The target, a DUF3447 domain-containing protein from Trichomonas vaginalis (possibly a single domain of it): MSECLKYHDPNQVCMEHAIISHNIDFVTFLMNEYKLDISLYHCTVFKNLESFYVYFDQTNDINTCFAYSLKFNVTSLFEYFFSLGADIKAKNDCQQTALHCAADNNSKEMAEFLISHGANVNKKR

The starting binder, a nanobody: QVQLVETGGGLVQPGGSLRLSCTASGFIIRKQMLTWYRQAPGKQRELVAVIRPFSSKTNYTDSVRGRFTISRDNTKNMVYLQMNSLKPEDTAVYYCNVLDQGSWGQGTQVTVSS

A model of the two together, with the target as the first chain:
């Protein structure tokens, strides 16, 4: 499958290739058998939601996953993480708040959701 | 390619129970965040229950917590919603979905009425 297995022990490059190729069975194999980390960056760039969900299920890192979820532009994903107590001020890897990402993605549904649930709690926008 | 079909709705009296079923095709549910949503007349669709792919941990909206149970059967590729102690405010069309799926099935009508 991946050229990485030709060298006996897979590394993080193998995991990145698994995410890029959307090979969820290989992603879970690498995670479970070799304890390799799922890269959220690669999940967002290559639109790999299945691997993103595996990361969340494994880590339970609500705030990090909420911040990265902004890159997927899926309103139901926001609602889910918010229902779990996500910090609405969490910033993604570009140092953008959820409200900035909603504006950049022209997602009025996400912006309305964020405002209605306290995106302006500090009232500095 | 991905298809989710809801069944099991009906008319029940307050305090009754129903079990909704959702048959998935075109994907393996084990690796997905699976959901039930509902939409009451004149209201927006709301998230009711979620079940995680590997740990099977669940989360529920407050109005159904303790009364509804989401579950999955990975061998049959199905997801379920057991609804107990039903109330008139549970009346809605119920939809199953994956958390990121943009298209919806027909849903199944649940009506709680005396």
């Amino acid at each position: 499958m991946s050229e990485c297995l030709k060298y006996h022990d897979p590394n993080q490059v193998c995991m990145e290739h698994a995410i890029i190729s959307h090979n969820i069975d290989f992603v879970t194999f690498l995670m479970n058998e070799y304890k390799l980390d799922i890269s959220l960056y690669h999940c967002t760039v290559f639109k790999n939601l299945e691997s993103f969900y595996v990361y969340f299920d494994q880590t339970n890192d609500i705030n990090t996953c909420f911040a990265y979820s902004l890159k997927f532009n899926v309103t139901s994903l926001f609602e889910y993480f918010f229902s779990l107590g996500a910090d609405i001020k969490a910033k993604n890897d570009c140092q953008q708040t959820a409200l900035h990402c909603a504006a950049d993605n022209n997602s009025k549904e996400m912006a309305e959701f964020l405002i209605s649930h306290g995106a302006n709690v500090n009232k500095k926008r | 390619q991905v298809q989710l079909v809801e069944t099991g709705g009906g008319l029940v009296q307050p305090g009754g129970s129903l079990r909704l079923s959702c048959t998935a095709s075109g994907f393996i549910i084990r690796k997905q965040m699976l959901t039930w949503y509902r939409q009451a007349p004149g209201k927006q669709r709301e998230l009711v229950a979620v079940i995680r792919p590997f740990s099977s941990k669940t989360n529920y909206t407050d109005s159904v917590r303790g009364r509804f149970t989401i579950s999955r059967d990975n061998t049959k590729n199905m997801v379920y919603l057991q609804m107990n102690s039903l109330k008139p405010e549970d009346t809605a069309v119920y939809y199953c979905n994956v958390l990121d799926q943009g298209s919806w099935g027909q849903g199944t009508q649940v009506t709680v009425s005396s």

The site is mostly helical, taking in the target's Ile24, Asp25 and Thr28, the stretch from Glu50 to Asn60, and another from Val74 to Leu84. Numbering runs sequentially along each chain, without an antibody scheme. Every structure and effect on binding here is a computed prediction, not a measurement. Each trial mutates the current lead, initially the starting nanobody.

Q: What is the predicted binding outcome of M33L?

A: Impaired binding. Met33 in the binder's CDR1 rests against the target's Tyr53 and Tyr80. With leucine, no reliable pose emerges. Both are hydrophobic, so shape may be what matters.

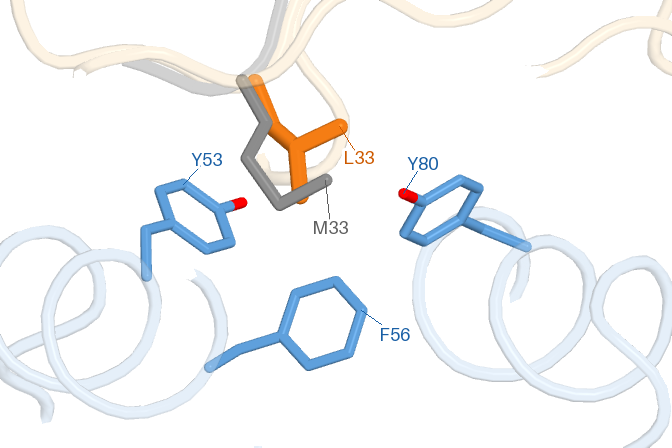
M33L beside the target's Tyr53, Phe56 and Tyr80, with the old side chain gray, the new one orange and target residues blue. Here and below, any dashes link polar atoms that lie close in one sampled model; the text goes by what most predictions agree on, which may be fewer bonds.

Q: Is Q32L, also in CDR1, a predicted improvement or a regression?

A: Neither; it performs on par. Gln32 only grazes the target's Glu50 and Tyr53, so there is probably little to lose. Leucine finds no lasting contact, though the binder's Asp100 gains a hydrogen bond to target Tyr53.

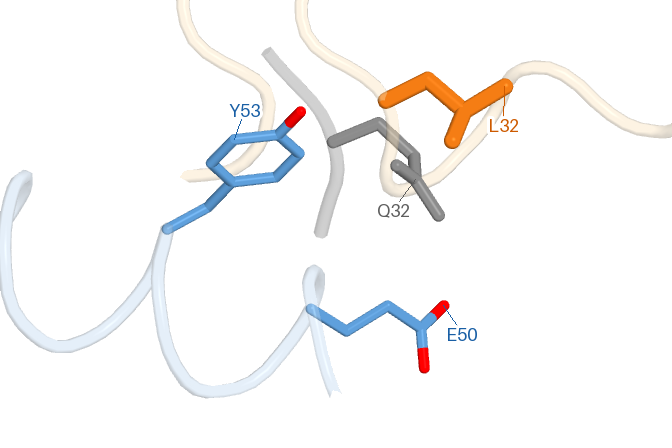
Q32L with the target's Glu50 and Tyr53.

Q: True or false: R30S with R52G strengthens predicted binding.

A: False; it gets far weaker, with no dependable pose. Arg30 in CDR1 merely brushes the target's Asp25, whereas Arg52 in CDR2 lies against target Phe56 and Asp57 and hydrogen-bonds to Asn60. Losing Arg52 is the likelier cause, though the pairing prevents certainty.

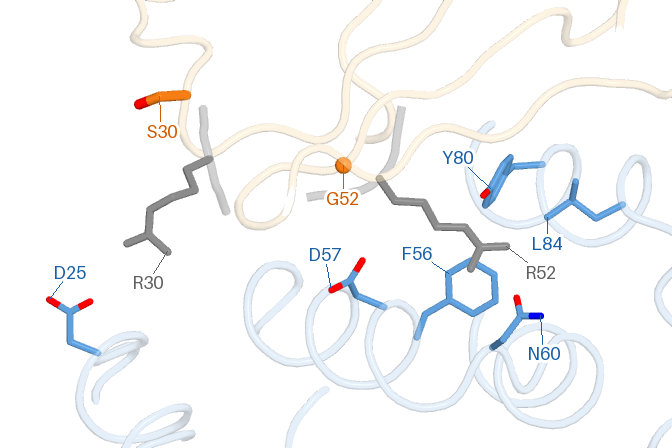
R30S and R52G near the target's Asp25, Phe56, Asp57 and Asn60.

Q: How does R52A with N59F compare with the current lead in predicted affinity?

A: It falls far short, and the complex cannot be placed with confidence. Alanine lacks the reach and polar tip of Arg52, while phenylalanine adds bulk where CDR2's Asn59 meets the target's Leu84. Either could be responsible.

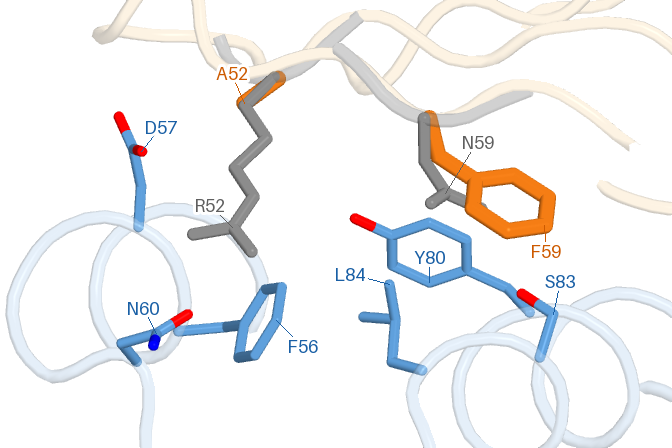
R52A and N59F, overlaid on the earlier design's pose, near the target's Phe56, Asp57, Asn60 and Leu84.

Q: What is L99K expected to do to binding?

A: Impair it. Leu99 in CDR3 nestles against the target's Ser76, Leu77 and Tyr80, its backbone hydrogen-bonding to Ser76. Lysine yields no trustworthy pose, plausibly because this largely hydrophobic patch cannot accommodate a charge.

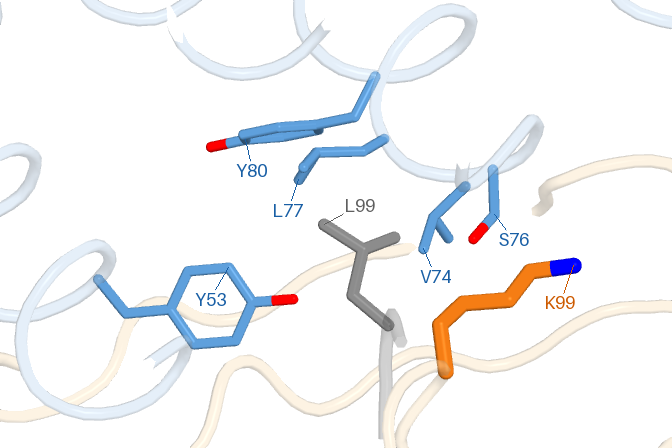
L99K, overlaid on the earlier design's pose, by the target's Ser76, Leu77 and Tyr80.

Q: Is D100G modelled as a step forward or back?

A: Forward, and it becomes the current lead. Asp100 in CDR3 sat against the target's Leu49, a poor partner for a carboxylate. Gly100 instead makes a backbone hydrogen bond to target Ser76, while the binder's Leu99 switches its own from Ser76 to target Tyr53. Glycine's flexibility may let the loop settle better.

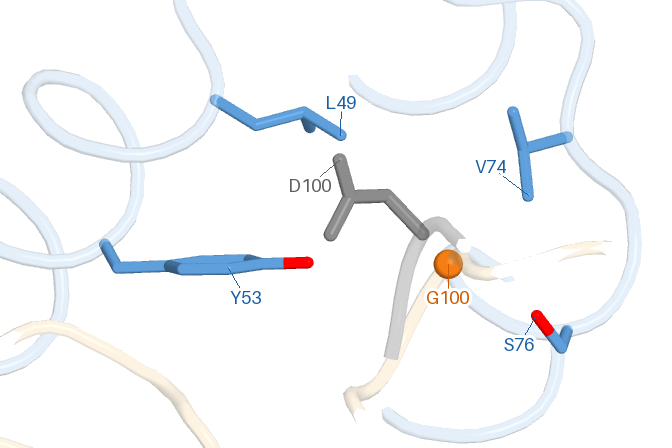
D100G with the target's Leu49, Tyr53 and Ser76.

Q: True or false: R52K with P53R in CDR2 improves computed binding.

A: False; it weakens sharply, leaving no credible pose. Lysine keeps Arg52's charge but not the flat guanidinium group that reaches the target's Asn60. Arginine replaces a compact, rigid proline touching target Asp57. Their effects cannot be separated.

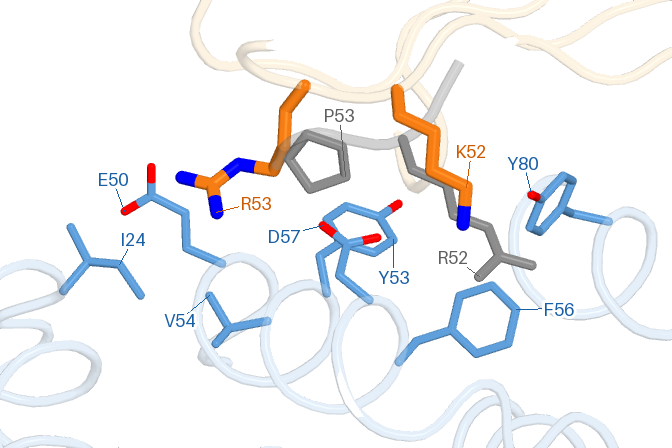
R52K and P53R near the target's Tyr53, Phe56 and Asp57.

Q: How does K31Y measure up in predicted affinity?

A: It outperforms the current lead and replaces it. Lys31 in CDR1 touched the target's Ile24 and formed a salt bridge with Asp25. Tyrosine keeps Ile24, hydrogen-bonds to Asp25 and also covers Thr28 and Glu50, while the binder's Phe54 now reaches Thr28 too. A broad ring with a polar tip seems to suit this mixed surface.

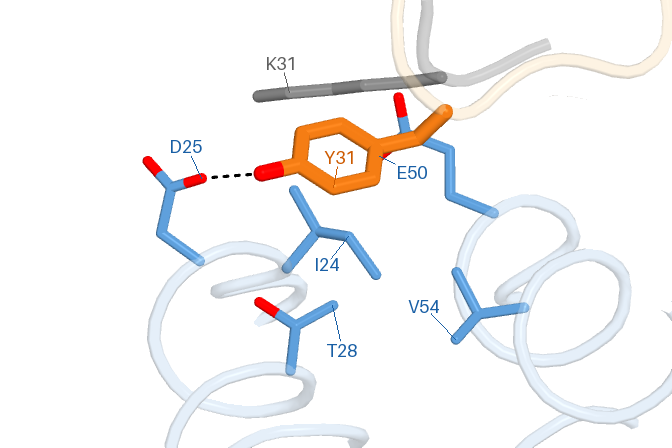
K31Y among the target's Ile24, Asp25, Thr28 and Glu50.

Q: What binding outcome is predicted for G100W?

A: Impaired binding. Gly100 sits lightly by the target's Tyr53, Val74 and Ser76. Tryptophan leans on target Leu49, as aspartate did, and the binder's Leu99 loses its packing against target Tyr53. A side chain here may push CDR3 out of its preferred position.

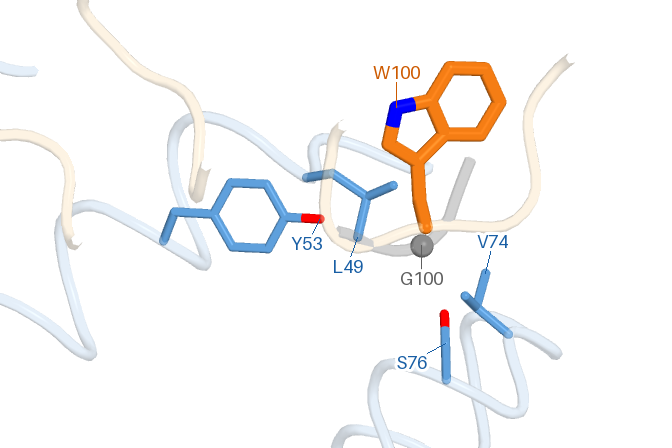
G100W with the target's Leu49, Tyr53, Val74 and Ser76.

Q: Is M33I with F54L a computed gain or a loss?

A: A gain, and both mutations join the current lead. Met33 touched the target's Tyr53, Phe56 and Tyr80; isoleucine keeps only Tyr53. In CDR2, Leu54 retains target Val54 and adds Gln58, giving up Phe54's contact with Thr28 and backbone hydrogen bond to Asp57. The binder's Asn59 also loses a hydrogen bond to target Tyr80. These contacts do not explain the gain, and neither mutation can take sole credit.

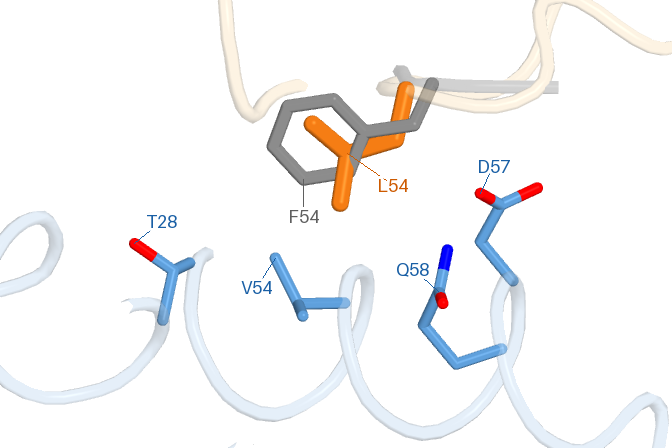
F54L with the target's Thr28, Val54, Asp57 and Gln58.

Q: True or false: R30T with Y31L tightens predicted binding.

A: False; binding gets weaker. Neither residue at binder position 30 holds a stable contact. Leu31 keeps the target's Ile24 and Glu50 and adds Val54, but loses Thr28 and the Asp25 hydrogen bond, the likelier cost. The binder's Pro53 also leaves target Tyr53, though Leu54 gains a backbone bond to target Asp57.

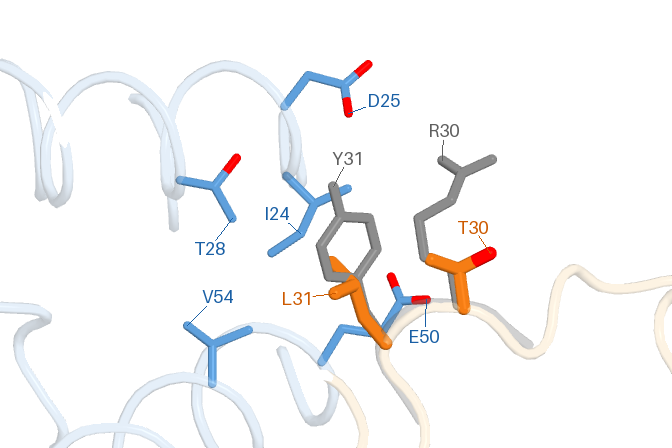
R30T and Y31L near the target's Ile24, Asp25, Thr28 and Glu50.

Q: How does I33Y with L54W compare in expected affinity?

A: It falls far short. Tyr33 touches the target's Tyr53, Phe56 and Tyr80 and hydrogen-bonds to Asp57's backbone, while Trp54 trades target Val54 and Gln58 for Thr28 and Asp57. Yet the binder's Tyr31 loses target Thr28, and its Pro53 loses target Tyr53. The two large rings may gain contacts by displacing their neighbours.

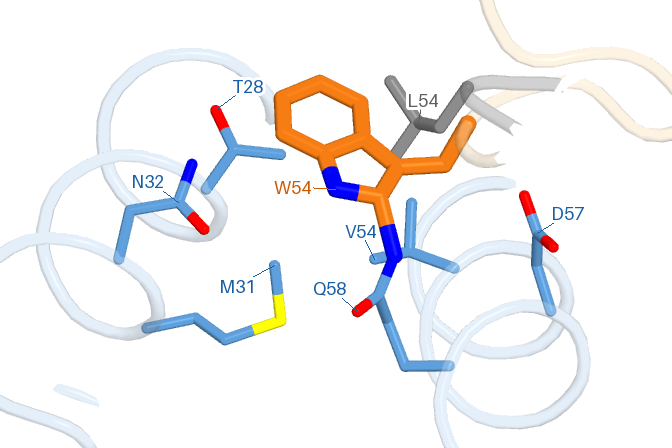
L54W with the target's Thr28, Val54, Asp57 and Gln58.

Q: What is the modelled effect of L54I on binding?

A: Essentially none, so Leu54 stays. Isoleucine still meets the target's Val54 but drops Gln58, suggesting that the latter contact contributes little.

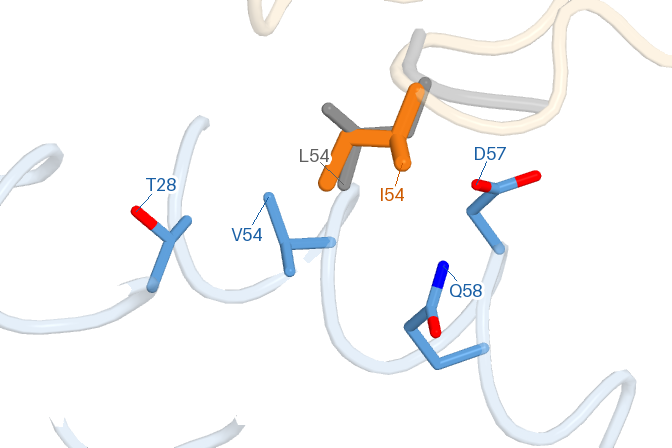
L54I beside the target's Val54 and Gln58.

Q: Is L99G a predicted improvement or a regression?

A: A regression. Leu99 presses against the target's Tyr53, Leu77 and Tyr80, with a backbone hydrogen bond to Tyr53; glycine only skims Leu49 and Tyr53. The binder's Gln32 also swaps a hydrogen bond to target Glu50 for contact with Tyr53. Together with L99K, this suggests that the position needs hydrophobic bulk.

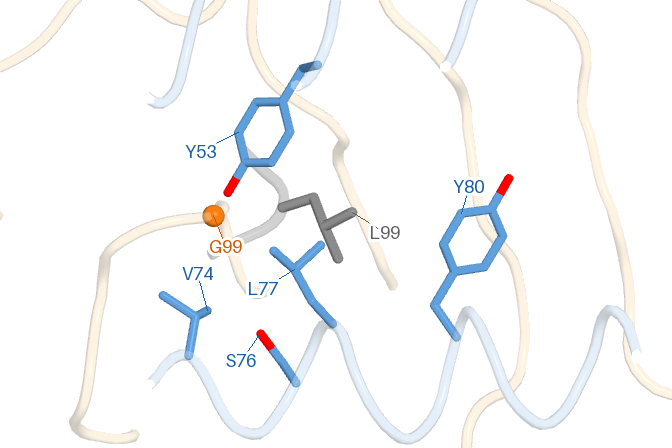
L99G with the target's Tyr53, Leu77 and Tyr80.

Q: True or false: Y31I strengthens modelled binding.

A: False; it weakens. Isoleucine keeps the target's Ile24 and Glu50 but loses Thr28 and the Asp25 hydrogen bond, and the binder's Pro53 slips off target Tyr53. A new salt bridge from binder Arg30 to Asp25 apparently cannot make up for tyrosine's ring and hydroxyl.

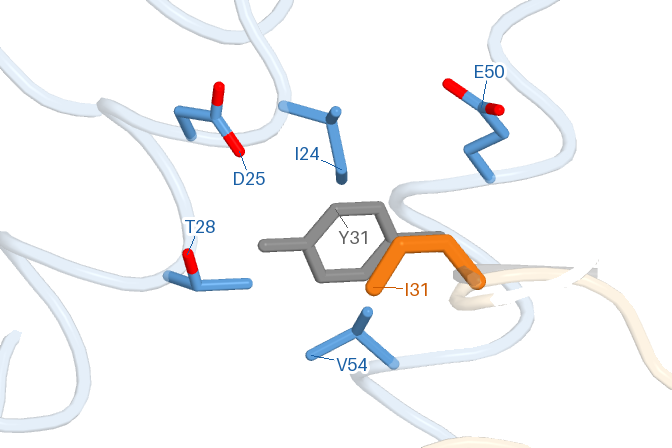
Y31I among the target's Ile24, Asp25, Thr28 and Glu50.

Q: Where does P53L stand against the current lead in predicted affinity?

A: It matches closely, so proline stays. Leucine keeps the target's Tyr53 and adds Val54 and Asp57. The binder's Tyr31 also gains target Val54, while its Leu54 loses that contact but gains a backbone bond to Asp57. The changes seem to balance out.

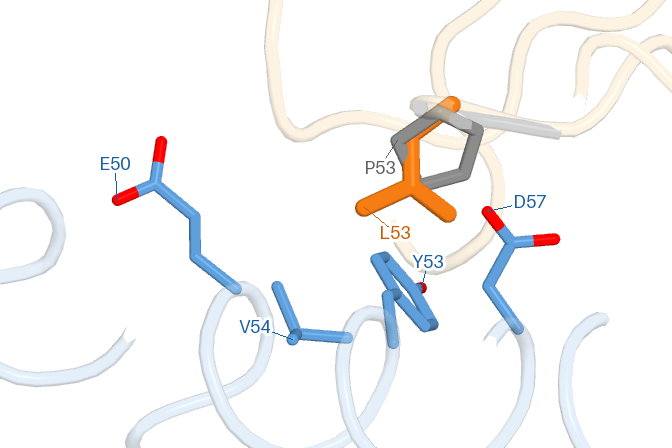
P53L with the target's Tyr53, Val54 and Asp57.

Q: What is the computed binding outcome of S55H in CDR2?

A: Unchanged binding, and serine remains. Histidine preserves both the backbone and side-chain hydrogen bonds to the target's Asp57. It also packs against Asp57, but the binder's Arg52 stops doing so, perhaps an even trade.

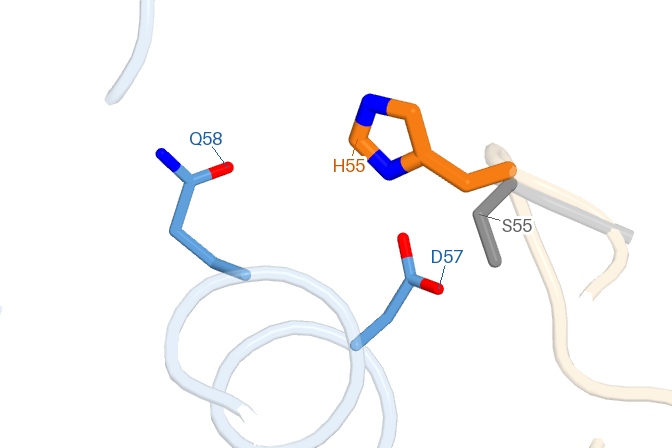
S55H beside the target's Asp57 and Gln58.

Q: Is Y31K with P53Y expected to improve or worsen binding?

A: Worsen it greatly. Lys31 touches the target's Ile24 and Glu50 but loses Thr28 and the Asp25 hydrogen bond. The binder's new tyrosine makes no lasting contact where proline met target Tyr53, and binder Gln32 loses its bond to Glu50. Undoing K31Y probably explains part of the drop, while the share due to P53Y is unknown.

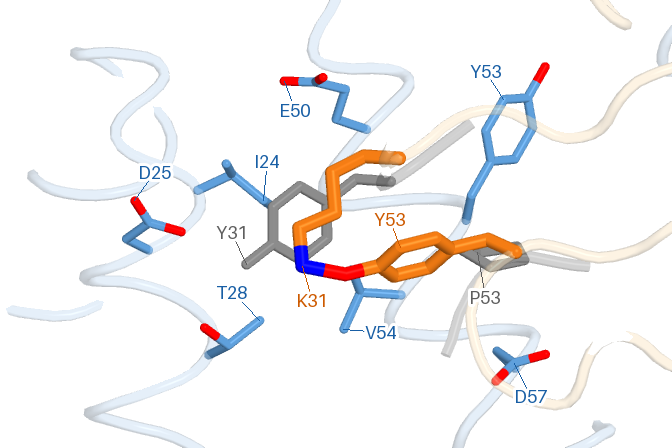
Y31K and P53Y near the target's Ile24, Asp25, Thr28, Glu50 and Tyr53.

The best design overall carries K31Y, M33I, F54L and D100G. It has a confidently modelled interface and is predicted to bind far better than the start.

Its sequence: QVQLVETGGGLVQPGGSLRLSCTASGFIIRYQILTWYRQAPGKQRELVAVIRPLSSKTNYTDSVRGRFTISRDNTKNMVYLQMNSLKPEDTAVYYCNVLGQGSWGQGTQVTVSS

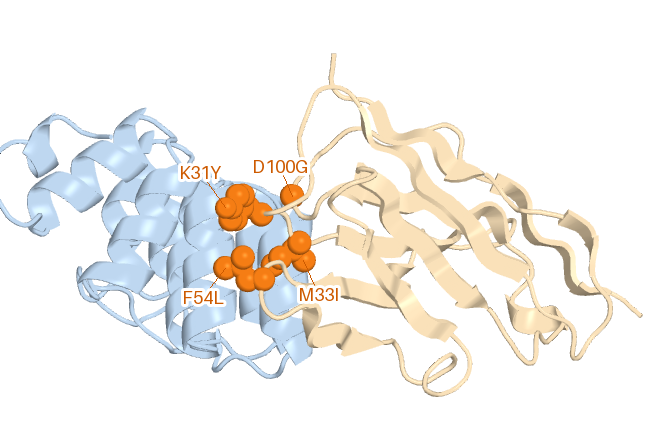
The final complex, with the target pale blue, the binder pale orange and the side chains that differ from the start as orange spheres.

So what does this target want? In CDR1, the predictions favor tyrosine at 31, spanning the target's Ile24, Thr28 and Glu50 and hydrogen-bonding to Asp25. In CDR3, they favor hydrophobic leucine at 99 against target Tyr53, Leu77 and Tyr80, followed by glycine at 100, whose backbone reaches Ser76. Ile33 and Leu54 are favored as a pair, meeting target Tyr53 and Val54 respectively.

In CDR2, Arg52 looks worth keeping against the target's Phe56, Asp57 and Asn60: every variant lacking it fares far worse, although each carries a second mutation. There is more latitude nearby, with proline or leucine at 53, leucine or isoleucine at 54, and serine or histidine at 55 to hydrogen-bond with target Asp57.

The predictions disfavor lysine or aliphatic residues at 31, leucine in place of Met33, large rings at 33 and 54 together, lysine or glycine at 99, and aspartate or tryptophan at 100. Above all, they favor side chains that fit without dislodging their neighbours.